The target is the NLI interacting domain protein from Pseudomonas.

Target sequence: MTPIEQPAKKLLVLDLDECLLYASKRPFDGWQLMVKDLYVTIRPGVEAMLDKLAPSYQFIIWSNTDPSYVYAKLEAFWPERHPILDVYSSLQCKMKVEGGYGIPFYKDLKRIVKDHPQFPLTQIIALDDKPAVYKDYYGNFLLAHEFLGDPNDRHLDRVARFLVHIAPEPNVRKIEKRWFKLDQSQWGDPSRSPELG

Starting binder sequence: MDLYKELYERYKDHFEVYSKVFKMRKEISDAESPEEAIELIEKLIEFLEKNQGIHSDDFEDLKEQAESILKKLKSR

The two are predicted to dock like this:
Amino acid sequence: MTPIEQPAKKLLVLDLDECLLYASKRPFDGWQLMVKDLYVTIRPGVEAMLDKLAPSYQFIIWSNTDPSYVYAKLEAFWPERHPILDVYSSLQCKMKVEGGYGIPFYKDLKRIVKDHPQFPLTQIIALDDKPAVYKDYYGNFLLAHEFLGDPNDRHLDRVARFLVHIAPEPNVRKIEKRWFKLDQSQWGDPSRSPELG
Amino acid sequence: MDLYKELYERYKDHFEVYSKVFKMRKEISDAESPEEAIELIEKLIEFLEKNQGIHSDDFEDLKEQAESILKKLKSR
């Protein structure tokens, strides 16, 4: 095996709203800062998660919103010590027909593979609270609990521990994501199902 | 955050246009019928054509996708 054909780090694609932060046009108990006209609070543990993952992951942002808000949010909270390889907004989201009602936004990971070919699909994990945006990428998707501003939220600590646990796996699409729902003490071989195989 | 700064410099002069595209995409996402979506997609295509001078691969890709979807929605 030649290391040149595989990246030294995996790629983590990160959502913003309800994943790493909560933003509202109205003030709410516990808001921390203003981003443009939005009242914002940052999910507890974001920087700690990034610190734990940086040895094993490079970061891309994909936020399904107005580009001006994406950059304003990142300027407000993202730690400069952690480079962002690329920033995607609603401009890069794909349009797809879904049964005759509105045309939702999709985060099509093939766009990232095209733009960053050093990362094949086997090396890309996407963290988002909305599974519908990754409907064609079940094997790449890790479902984050929706963050609505709870200051006692500790979800990102669990996310970080799981992503560290699976970082050595050669193909993220073969990782059984159901392990994430169990206590860490129960985590087994990431490539095997916790129930039966 | 050097790459973030470079990306910001690329987009900042046209954020007003990008914000309008986002709003139009949001309306299409929230459409309650295929007929409403058709009307909104036609408006998006027109807007993208009028703003061709703001050249990016993303606008060309979006226009092509919108045209493909429009064709699908108009067929039986």

Every structure and outcome here is a model's prediction, untested by experiment.

## Variant 1

Problem: In which direction does predicted affinity move with the binder edits R25A/F59W?

Solution: Sharply downward, so the starting design remains the running best. In helix 2, alanine still touches target F105 but loses arginine's hydrogen bond to the target's C93 backbone. In helix 4, F59 grazes target L91, while tryptophan finds no lasting contact. Either edit could be responsible.

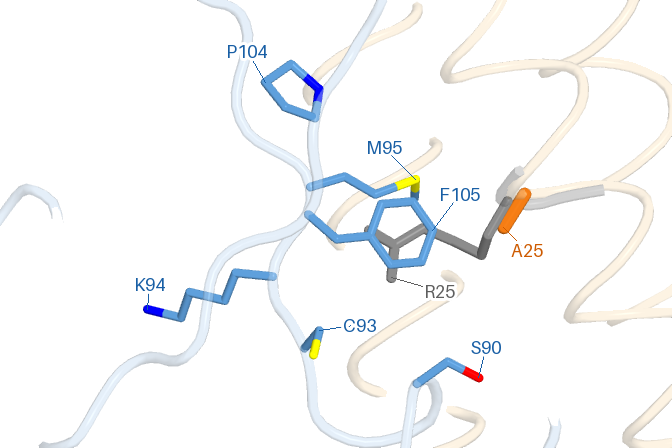
R25A near target C93 and F105, with the old side chain gray, the new one orange and target residues blue. These views use one predicted model apiece and draw its polar contacts as dashes; the text follows the consensus of the predictions, so the two can differ.

## Variant 2

Problem: What does F15I/Y18G do to predicted affinity?

Solution: It lowers it. Both positions lie in helix 2. Isoleucine keeps phenylalanine's contacts with target P67, S68 and Y71, but glycine gives up tyrosine's packing against target P67 and L91. Removing that ring is the likelier cause, especially as glycine also tends to loosen helices.

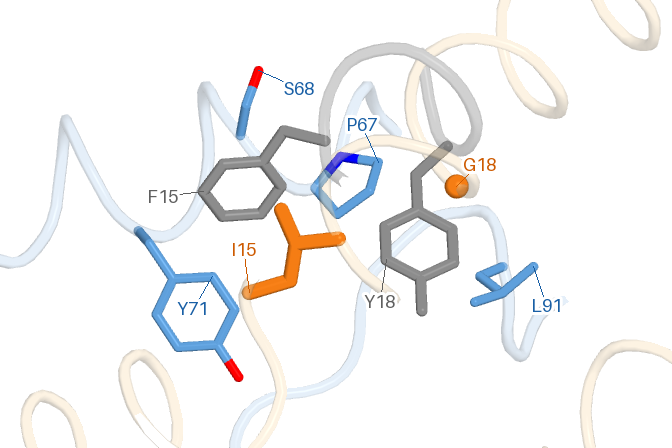
F15I/Y18G beside target P67, S68, Y71 and L91.

## Variant 3

Problem: Would D2H/R25Q make the binder better?

Solution: Probably yes, by prediction, and it becomes the running best. Glutamine trades arginine's hydrogen bond to target C93 for bonds to the backbone and side chain of target S90, while still touching F105. Its amide, both donor and acceptor, seems suited to this polar spot. Near the binder's N-terminus, H2 makes a backbone hydrogen bond with target I84, where D2 had no steady contact. Either edit may contribute.

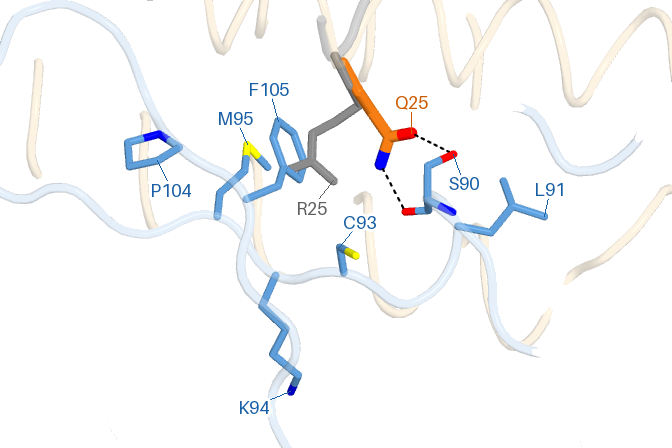
R25Q among target S90, C93 and F105.

## Variant 4

Problem: Does Y18F/S29K/Q65N/I69V render the binder less effective in the model?

Solution: No, more effective, and all four edits join the running best. In helix 2, F18 retains contact with target P67 and L91, suggesting that tyrosine's hydroxyl is dispensable. K29 rests on target F105, which serine only brushed. In helix 4, N65 keeps the hydrogen bond to the target's M95 backbone and adds packing there, while V69 keeps target M95 and V97 but loses I103. Binder D61 also gains a salt bridge to target R111. No single edit can be credited.

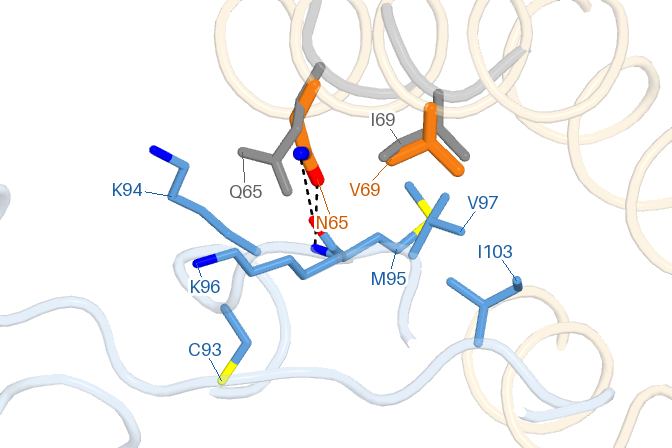
Q65N/I69V beside target K94, M95, V97 and I103.

## Variant 5

Problem: What is the predicted net effect on binding when the running best is altered by A37E/E46D?

Solution: Essentially none, so neither helix 3 edit is kept. E37 preserves alanine's contact with target I103 and hydrogen-bonds to the target's G102 backbone. However, binder I28 and A31 lose their backbone bonds to that same loop, which may cancel the gain. Position 46 stays off the interface.

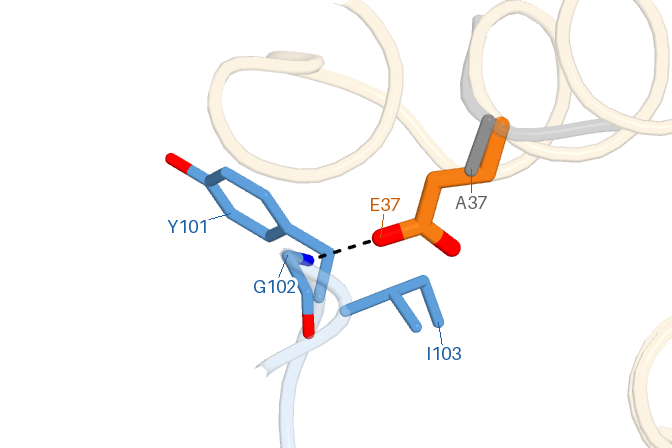
A37E next to target Y101, G102 and I103.

## Variant 6

Problem: If Y8T/E32K were made, would predicted binding suffer?

Solution: No, it would hold about steady, and the running best stands. In helix 1, threonine hardly reaches target Y71, which tyrosine lay against. Binder Y4 and K5 pick up contacts with target E75, perhaps compensating. Loop position 32 only skims target Y101 with either charge.

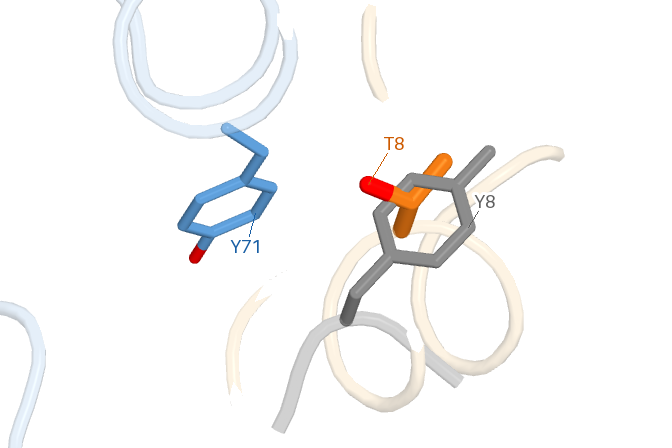
Y8T beside target Y71.

## Variant 7

Problem: Which way does computed affinity move with L7K/E49D?

Solution: It stays about put, and neither edit is kept. In helix 1, leucine's packing against target Y71, D86 and V87 gives way to a lysine salt bridge with D86 and a hydrogen bond to V87's backbone. Binder Y11 also gains contacts. Polar pairing can apparently substitute for packing here. Position 49, in helix 3, remains out of contact.

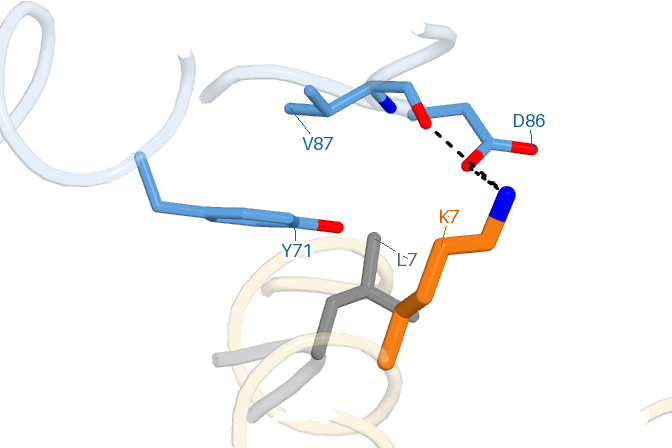
L7K near target Y71, D86 and V87.

## Variant 8

Problem: What does S19N/F22G do to expected affinity?

Solution: It reduces it. In helix 2, asparagine swaps serine's hydrogen bond to target D66 for one to target S68. Glycine leaves target T65, D66 and S90 largely uncovered by removing the phenylalanine ring. That lost packing is the more plausible cause, though the edits are not separated.

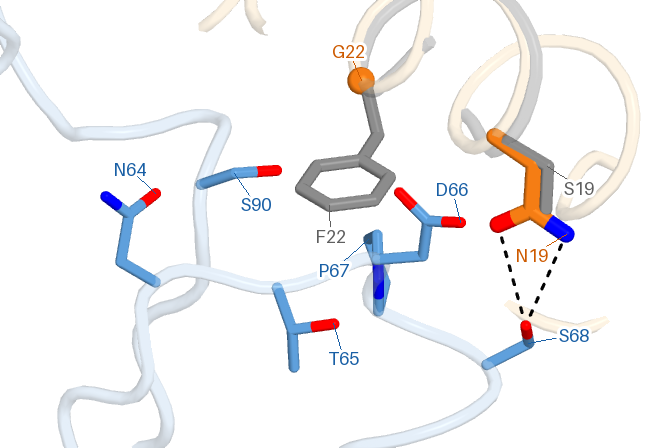
S19N/F22G facing target T65, D66, S68 and S90.

## Variant 9

Problem: Would E60S/K72T improve the binder?

Solution: Probably not; the prediction looks unchanged, and the running best stays. In helix 4, position 60 has no stable target contact either way. Threonine at 72 meets target V97 as lysine did, so a long, charged side chain seems unnecessary there.

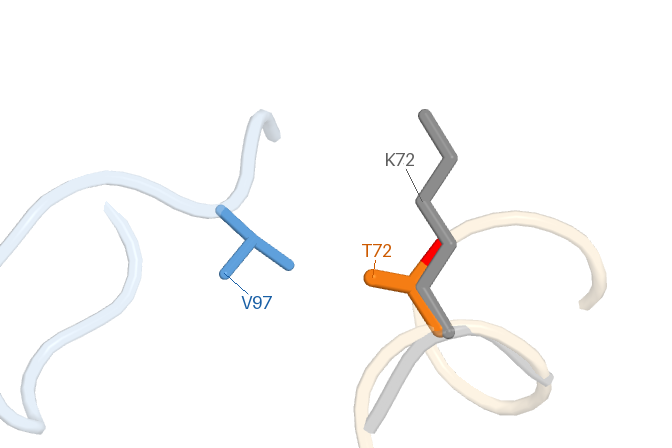
K72T beside target V97.

## Variant 10

Problem: Does E32K/S56P make the modelled binder less effective?

Solution: No, about equally effective, and neither edit is adopted. Loop residue 32 again only grazes target Y101, while neither serine nor proline at 56, in helix 4, engages the target. Both positions appear peripheral.

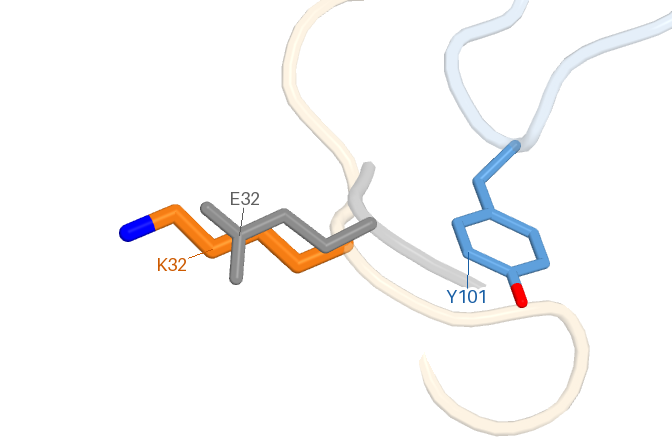
E32K near target Y101.

## Variant 11

Problem: What is the net effect of H2Y/V21E/E32R/N65S on predicted binding?

Solution: A net loss. Y2 and S65 preserve their predecessors' contacts, with target E80 and with target K94 and M95 respectively, and R32 remains marginal. In helix 2, glutamate loses valine's packing on target L91, and nearby binder Q25 loses a hydrogen bond to target S90. A charge beside that leucine may be unfavorable, though the four edits act together.

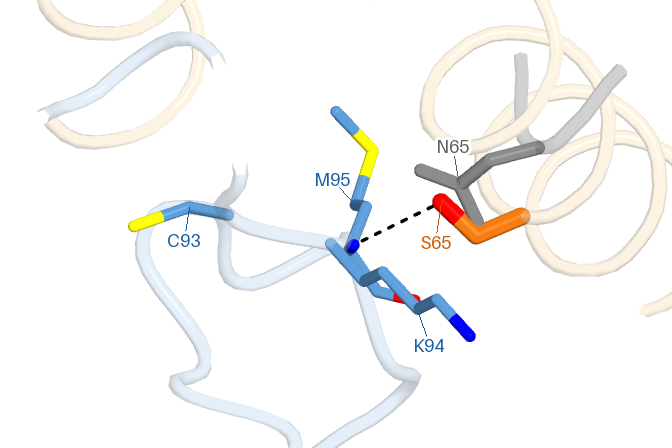
N65S beside target C93, K94 and M95.

## Variant 12

Problem: With Y8F/Y11F/F15Q/F22I, would computed binding suffer?

Solution: Yes, it would. In helix 1, F8 keeps target Y71, and F11 goes from brushing Y71 to packing on target P67, Y71 and L91. In helix 2, however, Q15 abandons the ring's contacts with P67 and Y71 and scarcely reaches target S68. I22 gains P67 and L91 but loses target T65. The new packing apparently cannot make up for the two missing rings.

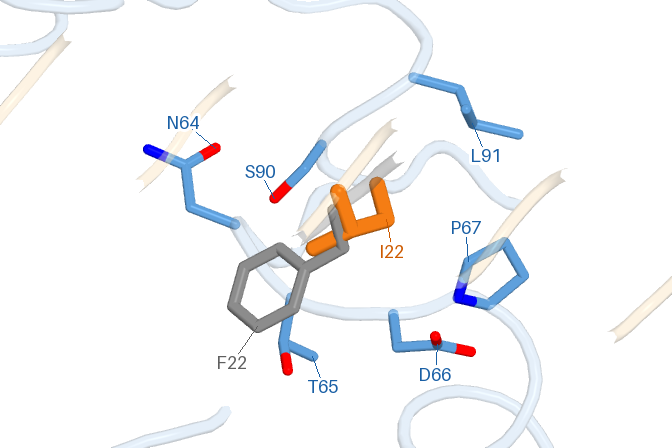
F22I among target T65, D66, P67, S90 and L91.

## Variant 13

Problem: In which direction does modelled affinity move with K5N/D58E?

Solution: Downward. In helix 1, neutral N5 loses lysine's salt bridge to target E80. In helix 4, the longer E58 keeps aspartate's hydrogen bond to target Q92 and salt bridge to target R111, but no longer packs against Q92. Either loss could matter.

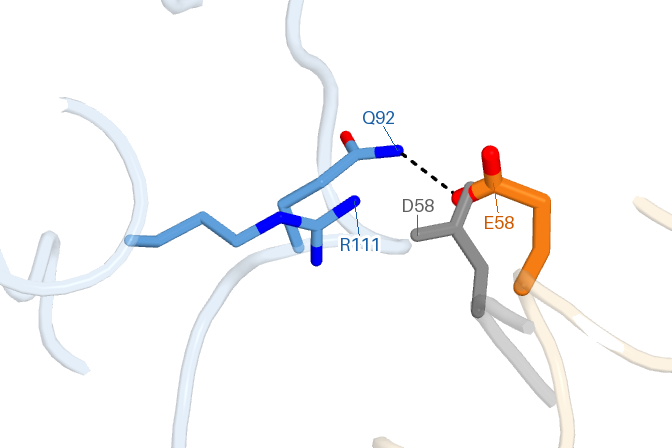
D58E beside target Q92 and R111.

## Variant 14

Problem: What does L3Q/Y8I/F15R/H55V do to predicted affinity?

Solution: It lowers it. In helix 1, Q3 loses leucine's packing on target I84 and L85, while I8 still reaches target Y71. In helix 2, R15 gives up target P67, S68 and Y71 entirely. Loop residue 55 loses only a glancing contact with target L91. Placing polar side chains at two hydrophobic contacts probably explains the drop.

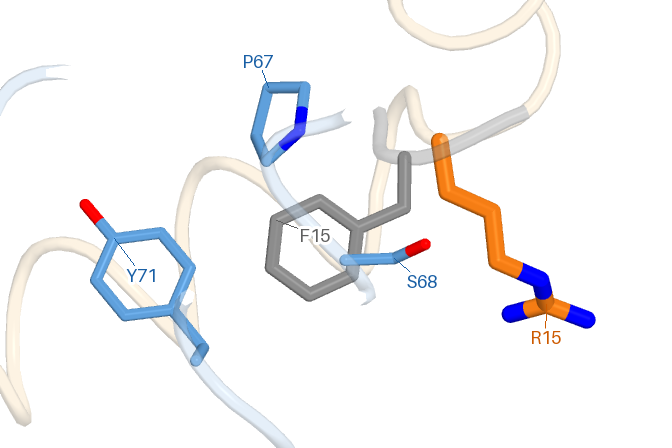
F15R near target P67, S68 and Y71.

## Variant 15

Problem: Would K5R/F18L/F22L/L62W make the binder better?

Solution: Probably not; it is predicted to be far worse. R5 keeps lysine's charge but loses the salt bridge to target E80. In helix 2, L18 loses target P67, and L22 shifts from target T65 and S90 toward P67 and L91. In helix 4, W62 packs on target L91 and hydrogen-bonds to its backbone, where leucine made only light contact. Leucines may fill the aromatic sites poorly, but no edit is isolated.

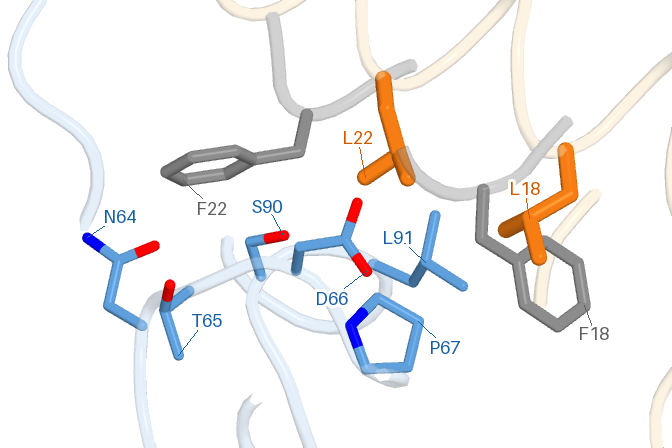
F18L/F22L facing target T65, D66, P67, S90 and L91.

## The overall best

Variant 4 is the overall best, carrying D2H/Y18F/R25Q/S29K/Q65N/I69V. It is predicted to bind better than the starting design, with a confidently modelled interface.

Final binder sequence: MHLYKELYERYKDHFEVFSKVFKMQKEIKDAESPEEAIELIEKLIEFLEKNQGIHSDDFEDLKENAESVLKKLKSR

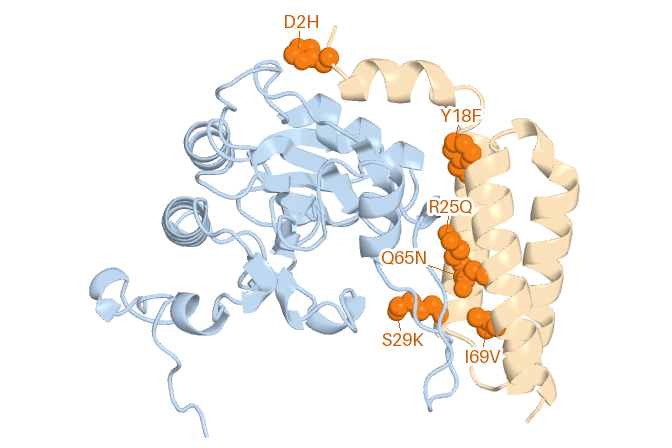
The final complex, with the target pale blue, the binder pale orange and side chains that differ from the start as orange spheres.

## What this target wants

The predictions favor aromatic rings at binder positions 15, 18 and 22, covering target T65 through S68, Y71, S90 and L91. Every variant removing one of these rings fares worse, though always alongside other edits. Hydrophobic binder L3 and V21 also look worth keeping, against target I84 and L85 and against L91 respectively. Binder I28 and V69 cover target M95, with I28 also bonding to the I103 backbone.

The favored polar contacts pair binder Q25 with target S90, binder N65 with the target's M95 backbone, binder K5 with target E80, and binder D58 and D61 with target R111. Binder positions 7, 8, 32, 37, 46, 49, 56, 60 and 72 appear tolerant of the substitutions tried.

The predictions argue against glycine at 18 or 22 and polar side chains at 3, 15 or 21. They also suggest caution with tryptophan at 59 or 62, each of which appears in a variant with a large predicted loss.